A histidine on one strand of the target, a NUDIX hydrolase from Comamonadaceae, lies against aromatic and aliphatic side chains of an antibody Fv. The surface around it includes tyrosines, a methionine and a loop carrying consecutive prolines. Every structure and binding effect described here is computed, and none is measured.

Target sequence: MEPQQEAPDEEPEPIEEYVPGTANGRNYMTRLCHFPDGPWYIDVIHIESLPPLHDSDRTWLTRAEAVQAADKLVADLAH

Starting design: VH: QVQLQESGPGLVKPSETLSLTCTVSGFDINSYIIHWVRQAPGKGLEWLGVIFPGDYTWYNTPFTSRLTISVDTSKNQFSLKLSSVTAADTAVYYCARENDIPLAHWGQGTLVTVSS VL: EIVLTQSPDFQSVTPKEKVTITCRASQSVSDFVHWYQQKPDQSPKLLIKHASTLQSGIPSRFSGSGSGTDFTLTINSLEAEDAATYYCQQSYIIPLTFGQGTKLEIK

Predicted complex (target, then binder):
Amino acid sequence: MEPQQEAPDEEPEPIEEYVPGTANGRNYMTRLCHFPDGPWYIDVIHIESLPPLHDSDRTWLTRAEAVQAADKLVADLAH
Amino acid sequence: QVQLQESGPGLVKPSETLSLTCTVSGFDINSYIIHWVRQAPGKGLEWLGVIFPGDYTWYNTPFTSRLTISVDTSKNQFSLKLSSVTAADTAVYYCARENDIPLAHWGQGTLVTVSS
Amino acid sequence: EIVLTQSPDFQSVTPKEKVTITCRASQSVSDFVHWYQQKPDQSPKLLIKHASTLQSGIPSRFSGSGSGTDFTLTINSLEAEDAATYYCQQSYIIPLTFGQGTKLEIK
């Protein structure tokens, strides 16, 4: 018997947003995550015509730093 | 609980614009990626494109000049428009939600026939 | 664009038999291959994700293996309800691409 769902008062999931960019002629979309007051991290970078990048170990103090890090990760890709 | 449902005109004349909607429920449409895939009768699956939250779209190369994918968040609806259709565009059209890369949730599909 | 080639295109099989369907990618796709089942007049249903991970709710007679360019879907002890068309799909590089499909019929 499955429990009935109530109004949401569960622990929130991390806040997610998609941030577009272009680096070295490559269009990309970053799934950027953070908890309230928590650090920012990059879940995945979707890159047009290249494999996605995952970054599971790094965090940043601000959104702007995480966005800049995503741009650099794409810019640094070979080819 | 996650549901996607396509709807469309069924029949479209050659050279006209095919317009479809995908109505969704059971998830926050601002947090997930929606793909469109079609299947010509008796044929395989063909990926058309994807829309990210914030209305950013990527299209399969053959369709870049004819395809528009969009969203109306107030209606929980995604839309697909394909201009200048021919008989080759006759297919069942699907919307699908990406669940951590694979397409785990699909609509039931809607058949669009392009005929005079 | 990454081309996925399935083998065989069609197979007629007896219940209880083991069925193997292969998918070969035109270049390495790591483990970013997923398998779908499609029955007549239905939408595709995800069976296997990331080459070998069984999707929730899928019977354990289904399994997947492979990495790089060569992938296999196995149905151990086929049941009549498994008559369907099976597709592999890669998500390594956009555009997403599907294999041409393998149709299984039950004898």

Binder residues carry the prefix H: (heavy chain) or L: (light chain), and target residues have none. Numbering is sequential along each chain and follows no antibody scheme.

That histidine, His46, initially meets H:Ile33, H:Phe52 and H:Trp58. The heavy chain, mainly through CDR-H2, covers the target's strands, while L:Tyr92 and L:Ile93 of CDR-L3 rest on the loop from Ser49 to Pro51.

## Variant 1: L:Ile94

Changing L:Ile94 to Thr in CDR-L3 is predicted to strengthen binding. Isoleucine only grazes Ser49, whereas threonine, similarly branched but bearing a hydroxyl, hydrogen-bonds to its backbone. That bond probably outweighs the accompanying loss of contact between H:Trp58 and Met29. This variant becomes the working design.

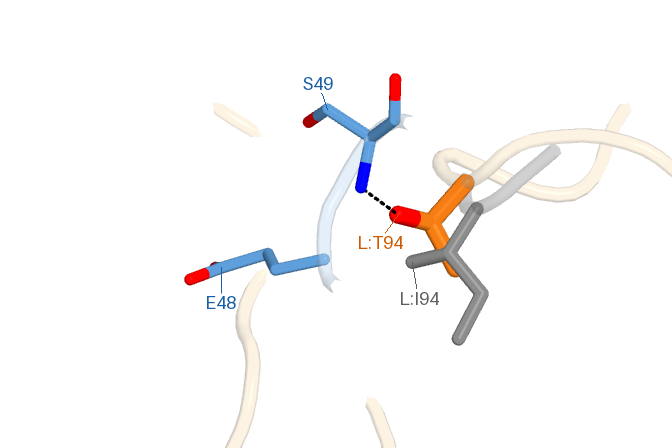
L:Ile94 to Thr beside Glu48 and Ser49, with the old side chain gray, the new one orange and target residues blue. Only one of the repeated predictions is pictured each time, with dashes for its possible hydrogen bonds; the text follows the consensus of the predictions, so the two can differ.

## Variant 2: H:Ser31 and L:Phe32

Together, H:Ser31 to Lys in CDR-H1 and L:Phe32 to Tyr in CDR-L1 are expected to enhance affinity. The tyrosine keeps the ring contact with Pro52 and adds a hydrogen bond to His54. The lysine stays peripheral, brushing Glu16 and Tyr18 where serine brushes Tyr18 and Arg31. The new bond is a plausible cause, but neither replacement is tested alone. Both are carried forward.

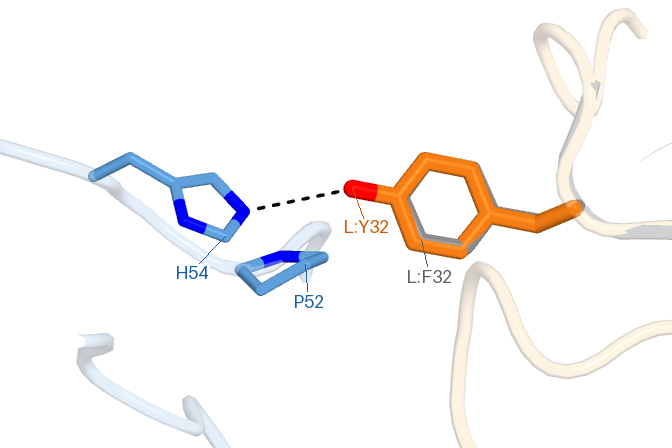
L:Phe32 to Tyr, with Pro52 and His54.

## Variant 3: H:Trp58

H:Trp58 to His, in CDR-H2, scores far below the working design. Tryptophan spreads its fused rings across Tyr28, His46, Ile47 and Glu48, a span the smaller, more polar histidine probably cannot cover. The variant has no reliable modelled placement, so its contacts are unknown. Tryptophan stays.

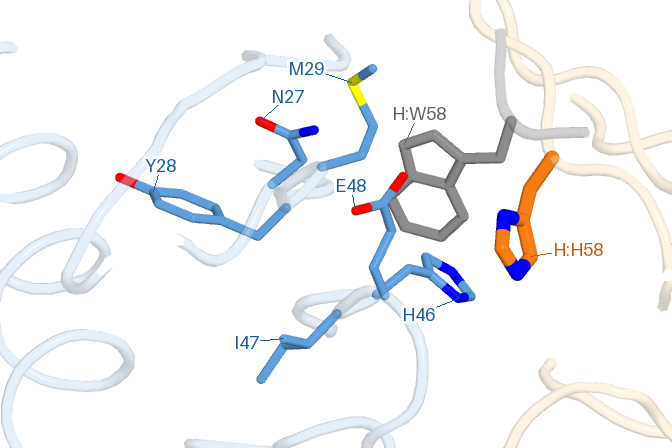
H:Trp58 to His, near Tyr28, His46, Ile47 and Glu48.

## Variant 4: H:Trp58

H:Trp58 to Phe is predicted to weaken binding greatly. Phenylalanine holds on to Ile47 and Glu48 and picks up Asn27, but gives up Tyr28 and His46. Aromatic character alone seems insufficient without the reach of the larger ring system, and the replacement is dropped.

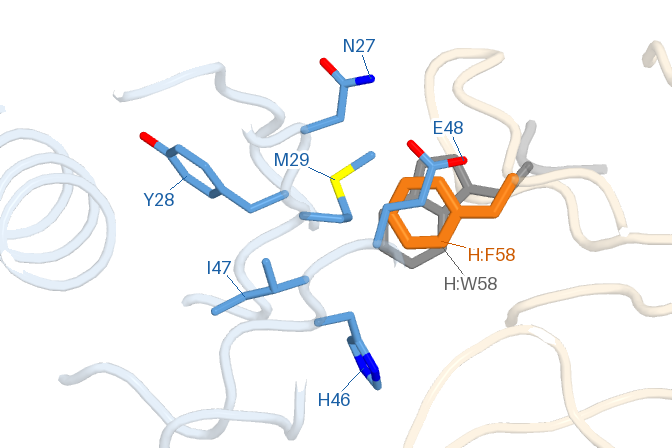
H:Trp58 to Phe, among Asn27 through Met29 and His46 through Glu48.

## Variant 5: H:Trp58 and H:Asn99

Pairing H:Trp58 to Ser with H:Asn99 to Tyr in CDR-H3 is expected to reduce affinity sharply. Serine makes no lasting target contact, and the tyrosine, replacing an unengaged asparagine, only skims Arg31. The binder shifts: H:Tyr56 leaves Pro20 and L:Thr94 loses its backbone bond, although L:Tyr32 now presses against His54. Losing tryptophan could account for the drop, given the earlier variants, but the tyrosine's share is unknown. Neither replacement is kept.

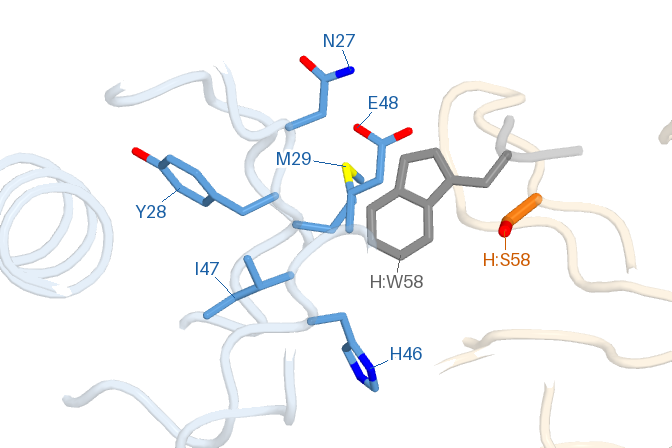
H:Trp58 to Ser, with Tyr28, His46, Ile47 and Glu48.

## Variant 6: H:Asp100

H:Asp100 to Glu, in CDR-H3, leaves predicted binding about the same. Either acid makes only glancing contact with Arg31, so an extra methylene with the same charge appears to offer nothing new. The working design keeps aspartate.

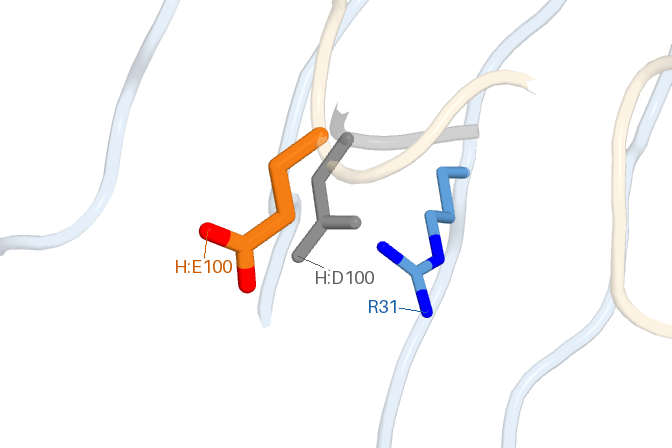
H:Asp100 to Glu, beside Arg31.

## Variant 7: H:Trp58

With H:Trp58 to Gln, the variant scores far below the working design. No trustworthy bound arrangement emerges. Glutamine can donate a hydrogen bond, as tryptophan can, but presumably cannot stand in for the broad, flat surface laid against Tyr28 and His46 through Glu48. It is set aside.

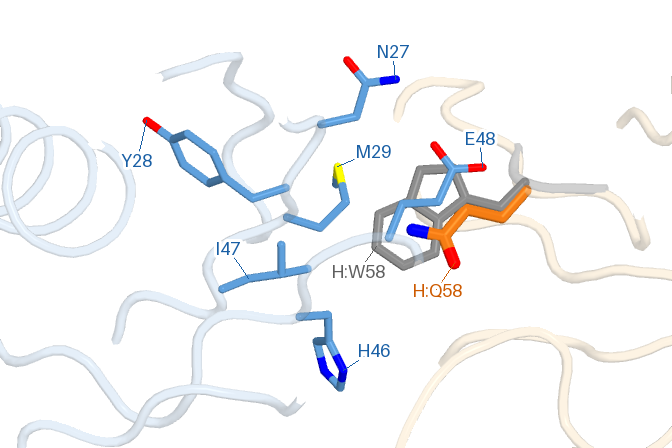
H:Trp58 to Gln, laid onto the earlier design's pose near Tyr28 and His46 through Glu48.

## Variant 8: L:Thr94

L:Thr94 to Asn scores about level with the working design. Asparagine hydrogen-bonds to the backbone of Glu48 instead of Ser49, and neighbouring L:Ile93 loses its contact with Ser49. This suggests that a small polar side chain can serve by bonding to either part of this backbone. Threonine remains.

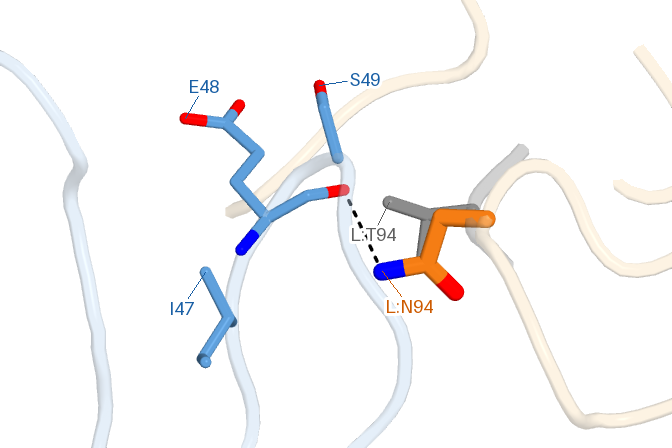
L:Thr94 to Asn, alongside Ile47, Glu48 and Ser49.

## Variant 9: H:Pro53

Changing H:Pro53 to Ser in CDR-H2 is predicted to weaken binding. Proline sits against Tyr18, which serine hardly reaches. Next door, H:Phe52 loses both Tyr18 and His46, although H:Ile101 gains contact with His46. Proline's rigid ring may both supply nonpolar surface and hold the loop so that its neighbour fits. It is retained.

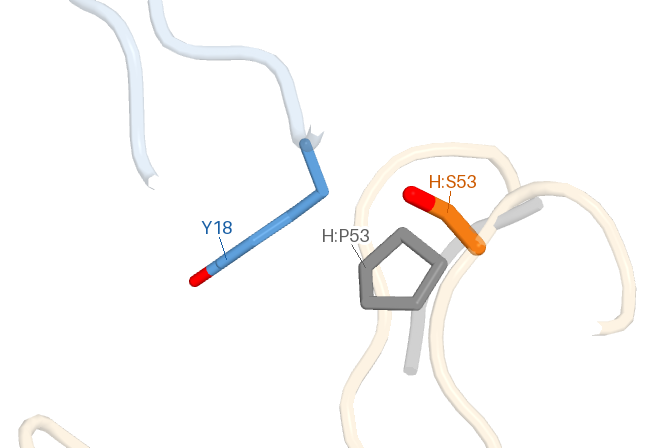
H:Pro53 to Ser, next to Tyr18.

## Variant 10: H:Pro53

H:Pro53 to Leu is expected to reduce affinity. Leucine settles on Pro20 rather than Tyr18, H:Phe52 again loses Tyr18 and His46, and H:Tyr56 leaves Met29. New contacts of H:Trp58 with Asn27 and H:Ile101 with His46 apparently do not compensate. Since polar and nonpolar replacements disturb the same neighbour, proline's shape probably matters more than hydrophobicity. Proline stays.

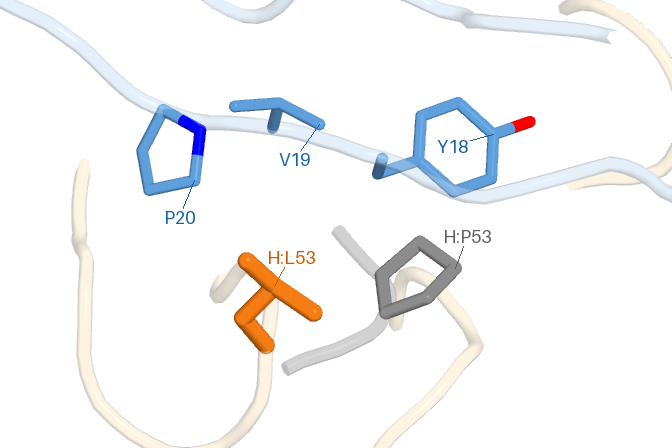
H:Pro53 to Leu, with Tyr18, Val19 and Pro20.

## Variant 11: H:Ile33

H:Ile33 to Trp, in CDR-H1, makes little difference to predicted affinity. The larger side chain keeps Tyr18 and extends to Met29, but H:Phe52 comes away from His46. Gain and loss may cancel, which shows why a replacement's neighbours also need inspecting. Isoleucine is kept.

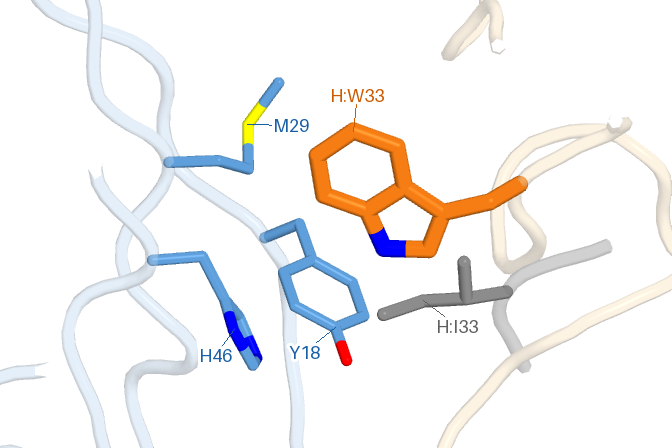
H:Ile33 to Trp, among Tyr18, Met29 and His46.

## Variant 12: H:Tyr56 and H:Trp58

Combining H:Tyr56 to Phe with H:Trp58 to Tyr is predicted to weaken binding severely. The first removes a hydroxyl from the ring lying on Pro20 and Met29, and the second shrinks the ring spanning Tyr28 and His46. The modelled complex is too uncertain to read new contacts from. Tryptophan's loss is the likelier cause, though the effects cannot be separated, and both replacements are discarded.

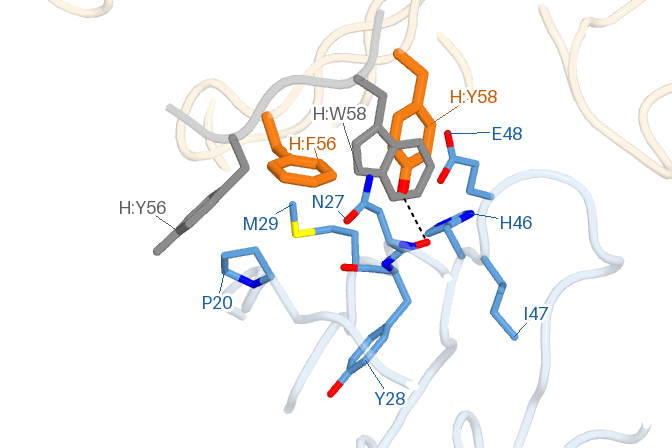
H:Tyr56 to Phe and H:Trp58 to Tyr, near Pro20, Tyr28, Met29 and His46.

## Variant 13: L:Tyr92

L:Tyr92 to Arg, in CDR-L3, scores below the working design. Both side chains rest on Pro51, so the contacts do not explain the difference. Aromatic faces generally pair well with proline rings, and a flexible, charged arginine may be a poorer partner. Tyrosine remains.

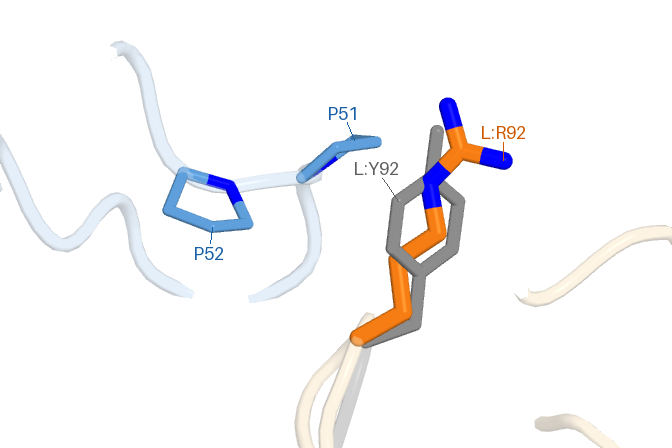
L:Tyr92 to Arg, beside Pro51 and Pro52.

## Variant 14: H:Trp58 and L:Thr94

H:Trp58 to Phe together with L:Thr94 to Ile is expected to reduce affinity greatly. The binder cannot be placed with confidence. It has less ring surface for the strands and lacks the hydroxyl that bonds to Ser49, and variants 4 and 1 suggest that each loss has a cost. Neither replacement goes forward.

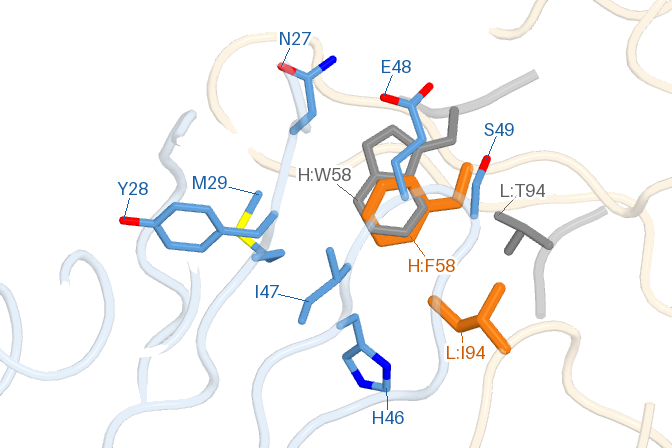
H:Trp58 to Phe and L:Thr94 to Ile, with Tyr28 and His46 through Ser49.

## Variant 15: H:Ile101

H:Ile101 to Phe, in CDR-H3, is predicted to strengthen binding. Isoleucine has no consistent contact with the target in the working design, while phenylalanine reaches Val44, His46 and Pro52. Its ring appears to fill unused space between the strand and the loop. The replacement joins the working design.

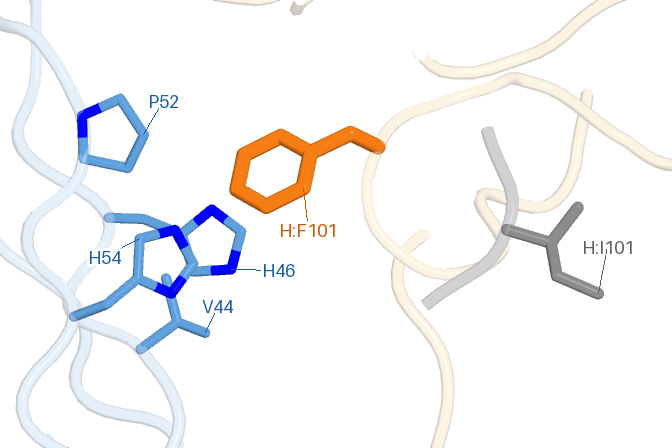
H:Ile101 to Phe near Val44, His46, Pro52 and His54, with the old binder laid onto the new pose.

## Variant 16: H:Tyr59

H:Tyr59 to Asn, in CDR-H2, leaves expected affinity essentially unchanged. Both residues merely brush Glu48, so this position seems to contribute little despite following H:Trp58 directly. Tyrosine is left in place.

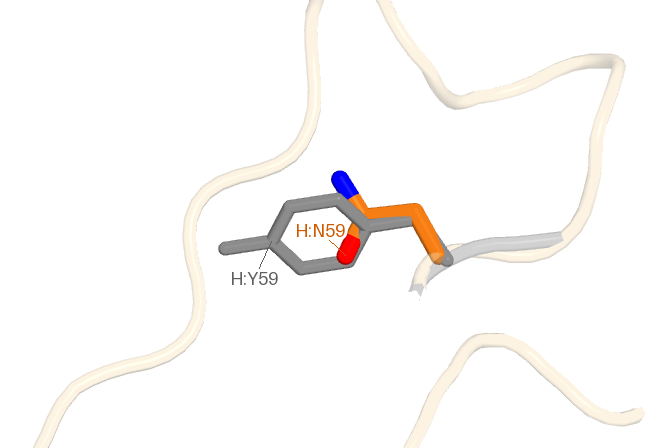
H:Tyr59 to Asn, with no target residue close enough to be drawn.

## Variant 17: H:Trp58

H:Trp58 to Phe, now with H:Phe101 present, scores below the working design. As in variant 4, the ring trades Tyr28 and His46 for Asn27 while keeping Ile47 and Glu48. The penalty is clear but less severe, perhaps because H:Phe101 also supports His46. Tryptophan is retained.

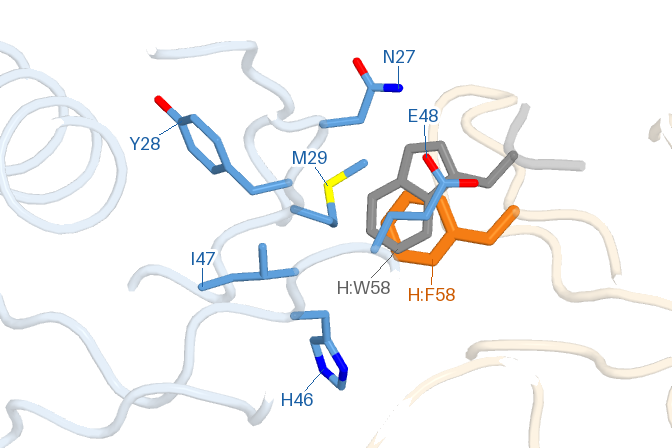
H:Trp58 to Phe, with Asn27, Tyr28 and His46 through Glu48.

## Variant 18: L:Thr94

L:Thr94 to Phe is predicted to weaken binding. The ring cannot hydrogen-bond to the Ser49 backbone and only skims His46, Ile47 and Ser49, while H:Phe101 loses Val44. As with isoleucine here, nonpolar bulk seems a poor exchange for a polar bond. Threonine stays.

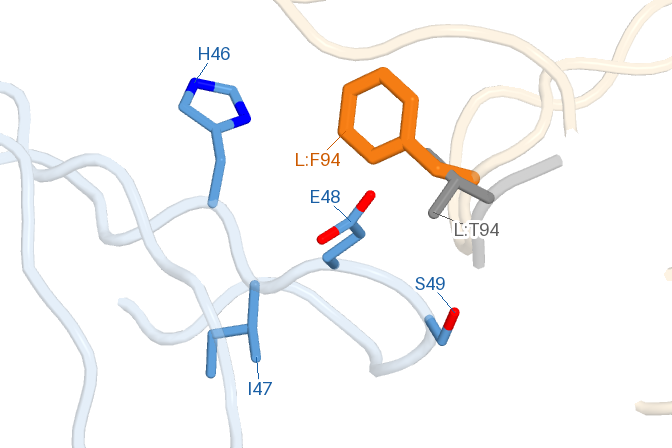
L:Thr94 to Phe, beside His46, Ile47, Glu48 and Ser49.

## What the target favors

The best design overall is variant 15, which carries H:Ser31 to Lys, H:Ile101 to Phe, L:Phe32 to Tyr and L:Ile94 to Thr. It scores far above the start, and its interface is modelled with confidence.

Final design: VH: QVQLQESGPGLVKPSETLSLTCTVSGFDINKYIIHWVRQAPGKGLEWLGVIFPGDYTWYNTPFTSRLTISVDTSKNQFSLKLSSVTAADTAVYYCARENDFPLAHWGQGTLVTVSS VL: EIVLTQSPDFQSVTPKEKVTITCRASQSVSDYVHWYQQKPDQSPKLLIKHASTLQSGIPSRFSGSGSGTDFTLTINSLEAEDAATYYCQQSYITPLTFGQGTKLEIK

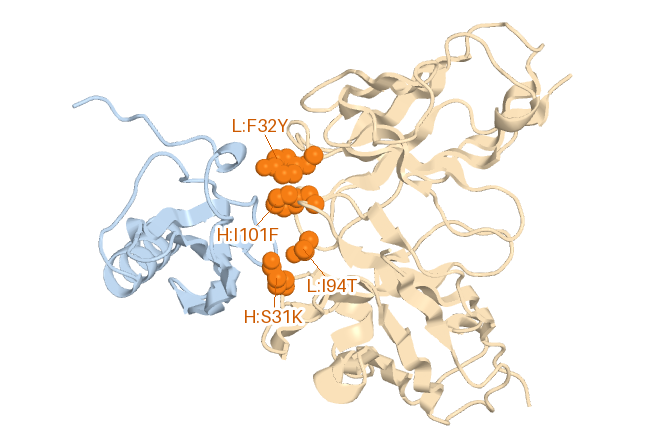
The whole final complex, with the target pale blue, the binder pale orange and side chains that differ from the start as orange spheres.

Over the target's strands, the predictions favor broad aromatic surfaces, above all H:Trp58 across Tyr28 and His46 through Glu48. H:Phe52 and H:Tyr56 cover the patch around Tyr18, Pro20 and Met29, with H:Pro53 apparently keeping them in position, and H:Phe101 spans Val44, His46 and Pro52. Along the target's loop, the predictions favor rings against the prolines, from L:Tyr92 and L:Tyr32, the latter also bonding to His54. L:Ile93 supplies nonpolar contact, and L:94 is best served by a small polar residue, threonine or asparagine, that bonds to backbone.

H:33, H:59 and H:100 tolerate the replacements tried, though H:Asp100 lies near the like-charged Asp43 and removing its charge is untested. The predictions argue against shrinking H:Trp58, giving up the proline at H:53, placing arginine at L:92, or putting nonpolar bulk at L:94.